The target is an HNH domain-containing protein from a Pseudonocardiales bacterium.

Target sequence: MLRDQLDPAAAIRHAETVCLDSGKTNRTPCWICGRPIRYARAAVHRLIGVADGGDPTDPDNLVPAHRSCAPVPNSRRW

Starting nanobody, numbered sequentially along the chain: QVQLVESGGGLVQAGGSLRLSCAASGSISYGYYMGWYRQAPGKQRELVAAINSNHNVRYADSVKGRFTLSRDNAKNTVYLQMNSLKPEDTAVYYCNVYRGSDYWGQGTQVTVSS

A model of the two together, with the target as the first chain:
């Protein structure tokens, strides 16, 4: 019962890890610009954002990208 | 700075086909992808398909096997071939360019009657 109520943040982190691990293994280039990624510094970009109803964990919604090609919204920019 | 011109929408019977086109112009350098999203009345916008400059495509599960997205990089244009259309595909279809942020077309209505 308790495990069925897994924290949504943990599910999101898992989905992102799967995306980046697959991208690293396959040497997947940045979805946006097509150039190689240093996966230690990679970002996960969502093709439809959560604010727009996108599923944050759907593998078909997650693509690897450079951080510079997929900047974080202002509330999370450093 | 990015302008999108959509075409190809309309009314079609269930089981029919439509082909949508979207041409991008304006201040576009390299490093972008294009796609189609749709929104039915009372629903949130959803991804239909996206294609990058390497011609890799991601489809929504609901359209896989029925829709095909392709891209002509020289023309900055994408084409969405929609086959085996269902009433559930009825929506406004929006062309999208992503380059650091989203750029949207005005939308084109697709209506699938039974």
């Amino acid at each position: 019962m308790l495990r069925d109520q897994l924290d949504p943040a943990a599910a999101i982190r898992h989905a992102e890890t799967v995306c980046l691990d697959s991208g690293k293994t396959n040497r997947t280039p940045c979805w946006i610009c097509g150039r190689p990624i240093r996966y230690a510094r990679a970002a996960v970009h969502r093709l439809i954002g959560v604010a727009d109803g996108g599923d944050p964990t759907d593998p078909d919604n997650l693509v690897p990208a450079h951080r510079s090609c997929a900047p974080v919204p202002n509330s999370r920019r450093w | 700075q990015v302008q999108l011109v959509e075409s190809g929408g309309g009314l079609v019977q269930a089981g029919g086909s439509l082909r949508l086109s979207c041409a991008a112009s304006g201040s576009i350098s390299y490093g972008y992808y294009m796609g189609w999203y749709r929104q039915a009345p009372g629903k949130q916008r959803e991804l239909v398909a996206a294609i990058n400059s390497n011609h890799n495509v991601r489809y929504a599960d609901s359209v896989k096997g029925r829709f095909t997205l392709s891209r002509d990089n020289a023309k900055n244009t994408v084409y969405l071939q929609m086959n085996s259309l269902k009433p559930e595909d009825t929506a406004v279809y929006y062309c999208n360019v992503y380059r650091g942020s989203d750029y949207w077309g005005q939308g084109t209505q697709v209506t699938v009657s039974s």

All structures and changes in binding described here are predictions rather than measurements.

## Step 1: Ala50 and Arg58

Problem: What does A50Q/R58F, in the binder's CDR2 loop, do to the starting design?

Solution: It ranks far lower, with no reliable binding pose. Binder Ala50 and Arg58 originally rest against target Leu47, and the arginine also meets target Trp31 and hydrogen-bonds to the backbone of Pro59 and Leu62. Phenylalanine cannot make those bonds, and glutamine may crowd the site.

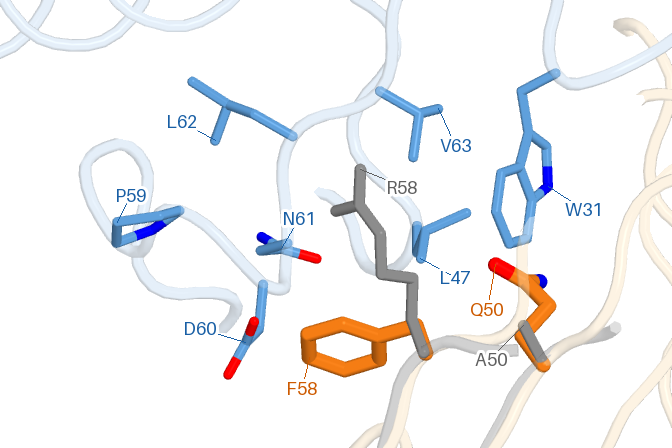
A50Q/R58F is overlaid on the earlier pose near target Trp31, Leu47 and Pro59, with old side chains gray, new ones orange and target residues blue. Dashes in these pictures mark polar contacts in a single prediction; the text counts only contacts that most of the models share.

## Step 2: Ile51 and Gly100

Problem: How does I51L/G100E, in CDR2 and CDR3, compare with the start?

Solution: The predicted effect is negative. Both positions lose their faint contacts, binder Tyr32 loses its backbone bond to target Ile32, and binder Lys64 its salt bridge to target Asp60. Binder Asp102 also nears target Asp52, suggesting a shifted fit with some charge repulsion.

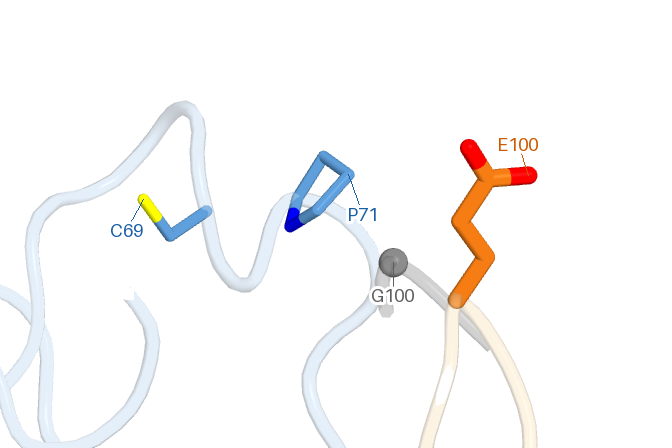
G100E is shown beside target Cys69 and Pro71.

## Step 3: Tyr30, Ala50 and Tyr98

Problem: What follows from Y30P/A50G/Y98F, one swap in each CDR?

Solution: The variant underperforms badly in silico and cannot be placed reliably. Binder Tyr98 normally lies against target Ile32, His45 and Ala70. Losing its hydroxyl may matter, but so may losing the alanine's methyl or stiffening CDR1 with proline.

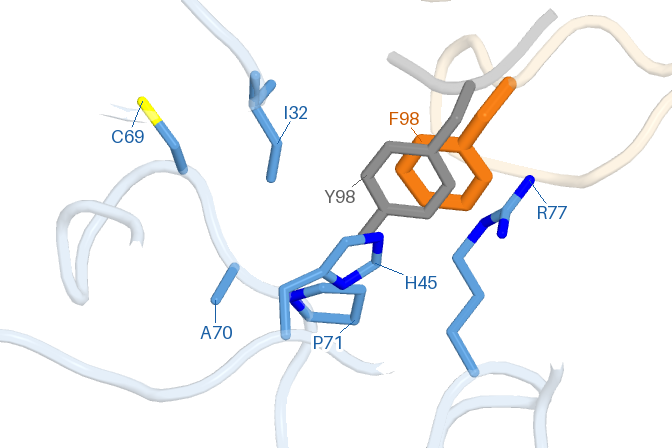
Y98F appears with target Ile32, His45 and Ala70.

## Step 4: Tyr30 and Ala50

Problem: How do the larger side chains of Y30W/A50T fare?

Solution: They are expected to reduce affinity. Binder Trp30 finds no lasting partner, while Thr50 leans on target Trp31 instead of Leu47. Binder Asn54 reaches target Gly34, but the salt bridge to target Asp60 disappears. Extra bulk at position 50 may nudge the binder aside.

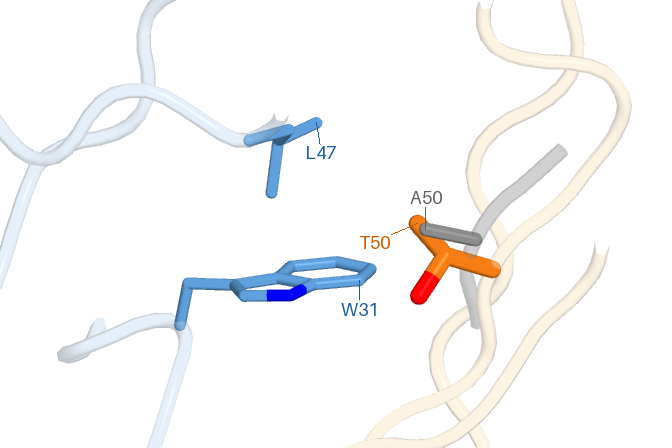
A50T is drawn with target Trp31 and Leu47.

## Step 5: Tyr30, Asn52 and Tyr98

Problem: Where does Y30E/N52A/Y98W, spanning all three CDRs, rank?

Solution: It ranks lower. Binder Ala52 still touches target Trp31 but lacks the amide that bonded to its backbone. Binder Trp98 keeps target Ile32 and His45 but loses Ala70, and the backbone bond to Ile32 also goes. The missing hydrogen bonds plausibly contribute.

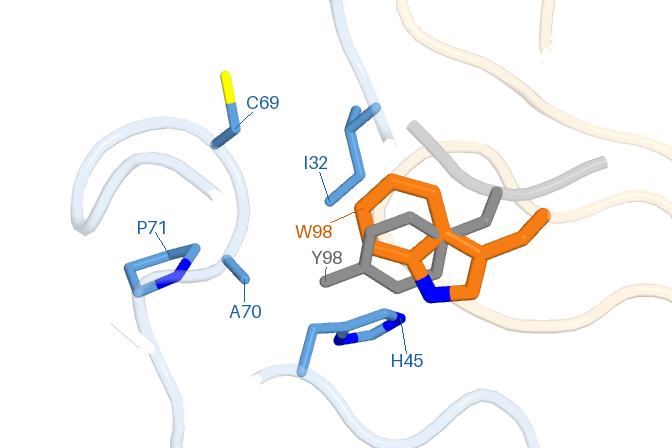
Y98W is shown among target Ile32, His45 and Ala70.

## Step 6: Tyr32, Tyr33 and Ala50

Problem: What happens with Y32W/Y33V/A50T, in CDR1 and CDR2?

Solution: By the model, binding is much less likely, and no dependable pose emerges. Binder Tyr33 had nestled among target Trp31, Ile32, His45 and Leu47, hydrogen-bonding to the histidine. Valine has neither that reach nor a polar group, making it a likely but unproven cause.

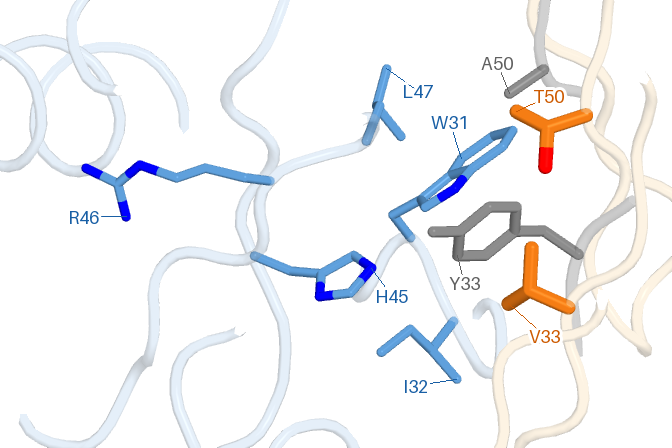
Y33V/A50T appears near target Trp31, His45 and Leu47.

## Step 7: Tyr33, Asn52 and Val57

Problem: What is the effect of Y33V/N52W/V57L, in the same loops?

Solution: The predicted effect is strongly negative, leaving the pose uncertain. The swaps remove the side chains that bond to target His45 and the Trp31 backbone. Binder Val57 only grazed that tryptophan, so its replacement probably matters less.

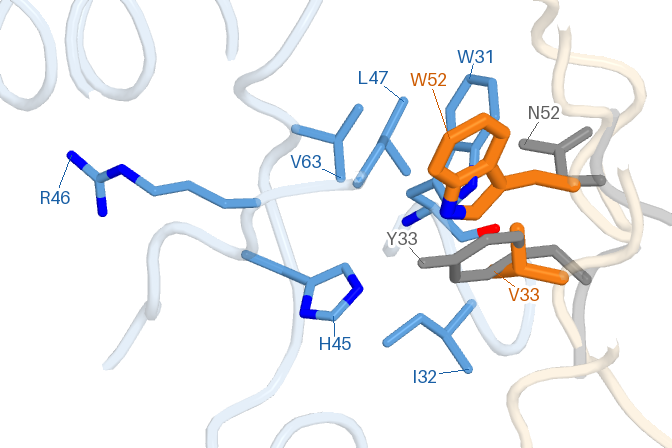
Y33V/N52W is laid onto the earlier pose beside target Trp31 and His45.

## Step 8: Tyr32 and Asn52

Problem: How does Y32I/N52S, shrinking a residue in each of those loops, perform?

Solution: It ranks far lower, without a convincing complex. Serine may be too short to bond to target Trp31 as binder Asn52 does. Binder Tyr32 holds target Ile32 through its backbone, which isoleucine could in principle preserve, so that swap's role is unclear.

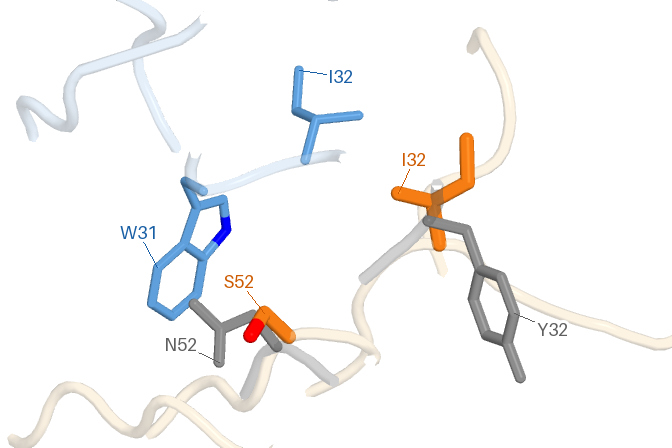
Y32I/N52S is shown with target Trp31 and Ile32.

## Step 9: Gly31, Tyr32 and Arg58

Problem: What does G31V/Y32N/R58K, also in CDR1 and CDR2, do?

Solution: It outperforms the start in silico and becomes the running best. Binder Asn32 both presses against target Ile32 and bonds to its backbone, while Val31 makes no lasting contact. Binder Lys58 keeps target Trp31, Leu47 and Pro59, trading the Leu62 bond for packing against Asp60 and Val63.

Elsewhere, binder Leu47 and Asp61 engage target Asp60 and binder Asn54 meets target Gly34, although binder Tyr37 loses its hydrogen bond and Lys64 its salt bridge. Broader packing may outweigh those losses, but no single swap can be credited.

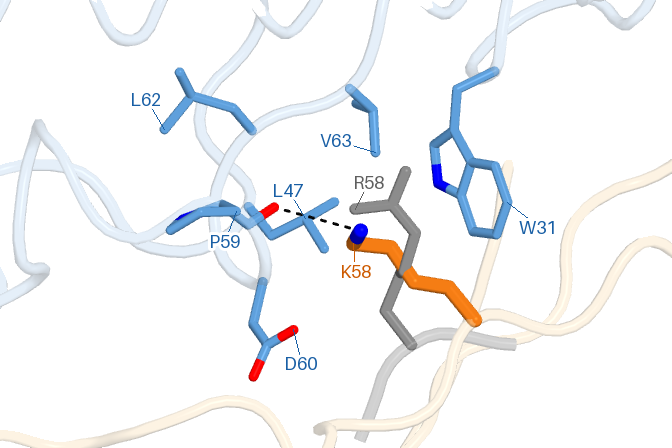
R58K is drawn among target Trp31, Leu47, Asp60 and Val63.

## Step 10: Val57, Lys58 and Tyr98

Problem: Built on this running best, how does V57F/K58V/Y98V fare?

Solution: It is expected to reduce affinity sharply, and its placement is unresolved. Valine is probably too short to replace binder Lys58 across target Trp31 and Asp60, or binder Tyr98 against target Ile32 and His45. The lysine's positive charge goes too.

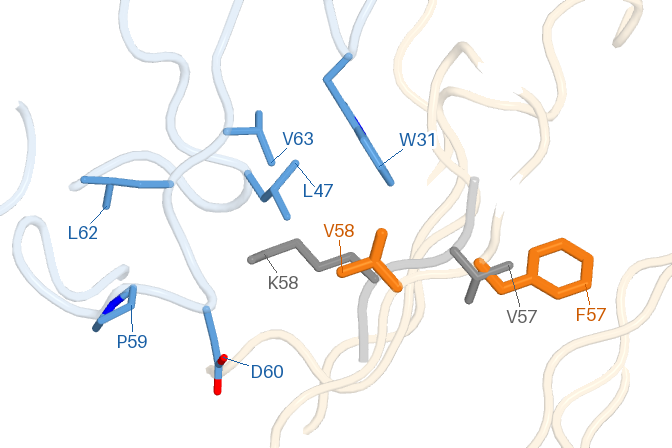
V57F/K58V is overlaid on the earlier pose near target Trp31, Leu47 and Asp60.

## Step 11: Asn32, Tyr33 and Asn54

Problem: What comes of N32F/Y33F/N54L, which makes CDR1 and CDR2 more hydrophobic?

Solution: The design ranks far lower, with no trustworthy pose. The old side chains hydrogen-bond to target Ile32, His45 and Gly34, respectively, and none of the new ones can. Binder Phe33 keeps the ring, hinting that the tyrosine's hydroxyl matters.

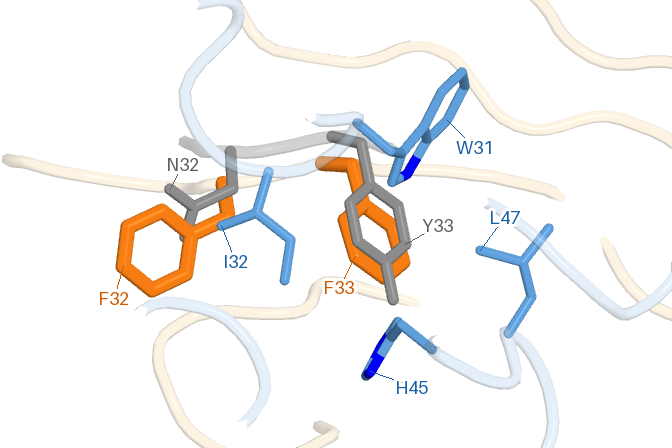
N32F/Y33F appears beside target Ile32 and His45.

## Step 12: Asn54, Tyr59 and Tyr98

Problem: How does N54K/Y59R/Y98L, adding positive charge to CDR2 and altering CDR3, compare?

Solution: It underperforms heavily in silico and yields no clear complex. Binder Asn54 had bonded to target Gly34, whereas binder Tyr59 merely brushed target Asp60. Leucine may also substitute poorly for the flat ring of binder Tyr98 against target Ile32 and His45.

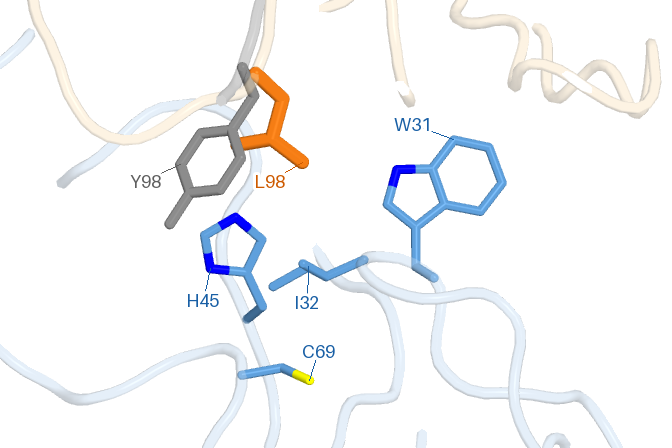
Y98L is laid onto the earlier pose by target Ile32 and His45.

## Step 13: Ser53 and His55

Problem: What does S53I/H55D, at the tip of CDR2, change?

Solution: The predicted effect is positive, and both swaps join the running best. Binder Ile53 skims target Ile32 and Cys33, as serine did, and now Gly34 too. Position 55 has no stable contact before or after, so the contacts do not explain the gain.

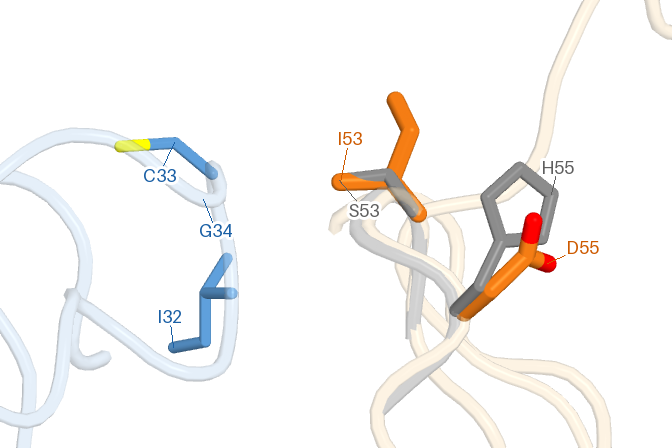
S53I/H55D is shown with target Ile32, Cys33 and Gly34.

## Step 14: Ile28, Tyr30 and Val57

Problem: Where does I28L/Y30G/V57I, in CDR1 and CDR2, rank?

Solution: It ranks about level with the running best and is not kept. Binder positions 28 and 30 lack persistent contacts either way, and Ile57 grazes target Trp31 as valine did. These side chains appear to contribute little.

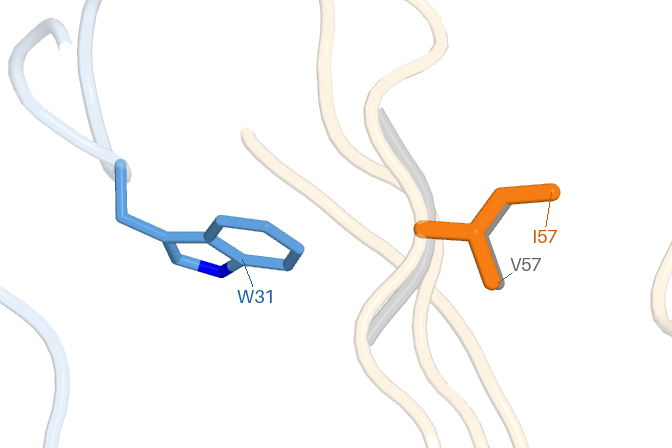
V57I is drawn beside target Trp31.

## Step 15: Ala50, Asn52 and Tyr98

Problem: What follows from A50I/N52V/Y98S, in CDR2 and CDR3?

Solution: The model finds it far less likely to bind and settles on no pose. Valine cannot reproduce binder Asn52's bond to target Trp31, and serine removes the ring lying against target His45. Isoleucine may also crowd target Trp31.

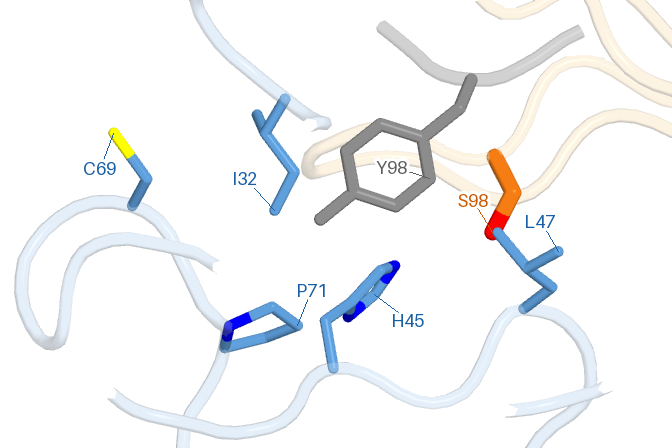
Y98S is overlaid on the earlier pose near target Ile32 and His45.

## Step 16: Tyr33, Tyr59 and Tyr98

Problem: How does Y33L/Y59R/Y98V, replacing a tyrosine in each CDR, perform?

Solution: It ranks much lower, and the complex is poorly defined. Binder Tyr33 and Tyr98 both contact target His45, so losing their rings together probably matters more than changing the peripheral binder Tyr59.

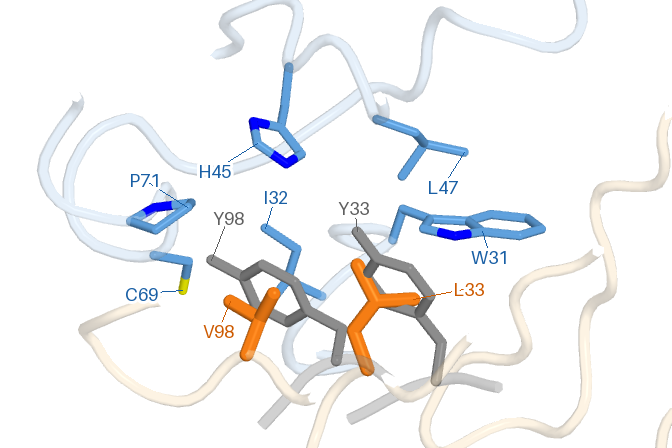
Y33L/Y98V appears with target Trp31, His45 and Leu47.

## Step 17: Asn32, Tyr33 and Ile53

Problem: What happens with N32F/Y33H/I53K, in CDR1 and CDR2?

Solution: The predicted effect is roughly neutral, so the running best stands. Binder His33 packs less widely than tyrosine but keeps target Trp31 and the hydrogen bond to His45. Valine, leucine and phenylalanine cannot make that bond, which suggests it matters.

Binder Phe32 touches target Ile32 without bonding, and binder Asn54 stops packing against target Gly34. New packing by binder Lys53 and Trp104, on target Cys33 and Asp52 respectively, may compensate.

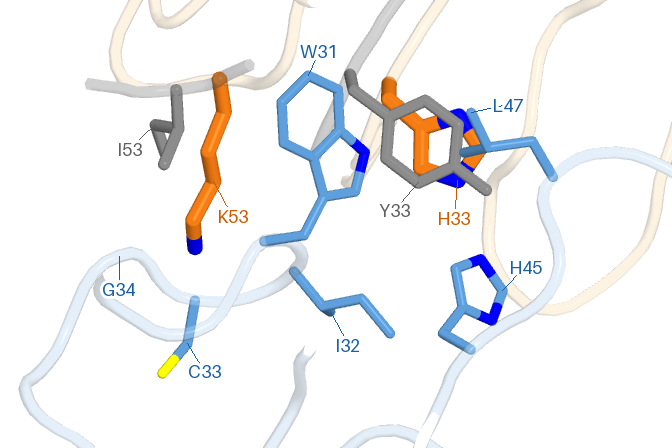
Y33H/I53K is shown among target Trp31, Cys33 and His45.

## Step 18: Asn32 and Lys58

Problem: How does N32L/K58W, exchanging polar side chains for hydrophobic ones, fare?

Solution: It underperforms severely in silico, with no credible pose. Leucine forfeits the side-chain bond to target Ile32, but step 17 tolerates that loss. Suspicion therefore falls on binder Trp58, bulky and uncharged where a flexible lysine lay beside target Asp60.

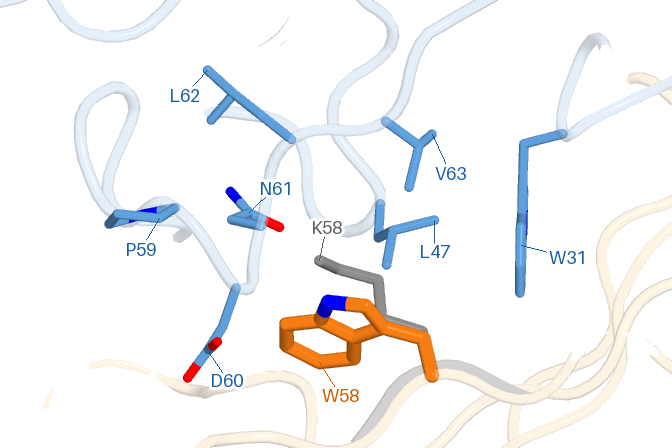
K58W is laid onto the earlier pose beside target Trp31, Leu47 and Asp60.

## Step 19: Asn54, Asn56 and Asp102

Problem: What is the effect of N54V/N56M/D102S, in CDR2 and CDR3?

Solution: It is expected to enhance affinity and becomes the running best. Binder Val54 stays against target Gly34 despite losing the hydrogen bond, and Met56 turns a glancing contact with target Pro29 into packing. Binder Ser102 removes a negative charge near target Asp52, which binder Trp104 now contacts. Better hydrophobic contact and reduced repulsion may both contribute.

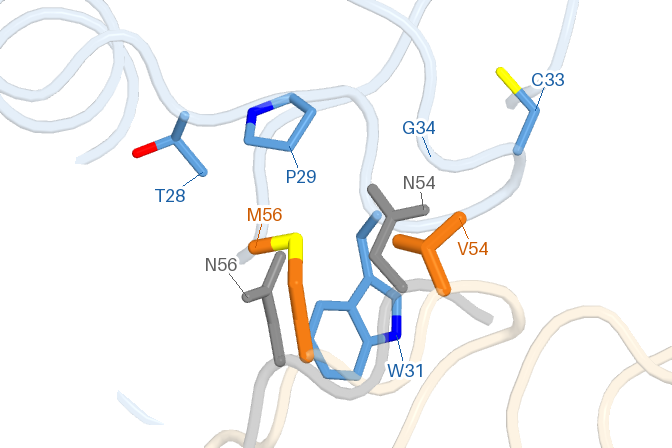
N54V/N56M is drawn with target Pro29, Trp31 and Gly34.

## What the predictions favor

The overall best design carries G31V/Y32N/S53I/N54V/H55D/N56M/R58K/D102S and ranks far higher than the start, with a confidently modelled interface.

Final sequence: QVQLVESGGGLVQAGGSLRLSCAASGSISYVNYMGWYRQAPGKQRELVAAINIVDMVKYADSVKGRFTLSRDNAKNTVYLQMNSLKPEDTAVYYCNVYRGSSYWGQGTQVTVSS

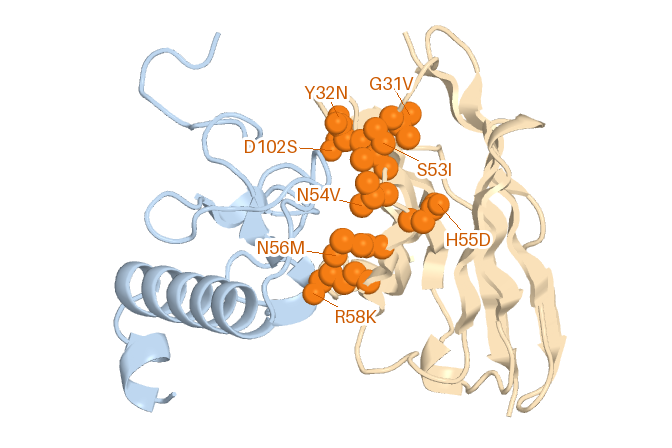
The whole final complex shows the target in pale blue, the binder in pale orange and side chains that differ from the start as orange spheres.

Because swaps always come in groups, each position's preference is an inference. Around target Trp31, Ile32, His45 and Leu47, the predictions favor a binder with a hydrogen-bonding ring at 33 (tyrosine or histidine), alanine at 50, asparagine at 52 and tyrosine at 98. Position 58 suits a long, flexible, positive side chain, and Asn32 offers a useful but dispensable bond to the target backbone. The binder's framework extends the interface through Tyr37, Gln44, Arg45, Leu47, Asp61 and Trp104.

At the rim, the predictions favor hydrophobic binder residues at 53, 54 and 56, facing target Cys33, Gly34 and Pro29, and a neutral residue at 102 in place of an acid near target Asp52. They argue against nonpolar side chains at binder position 33, hydrophobic ones at 58, and every replacement tried for Ala50, Asn52 or Tyr98.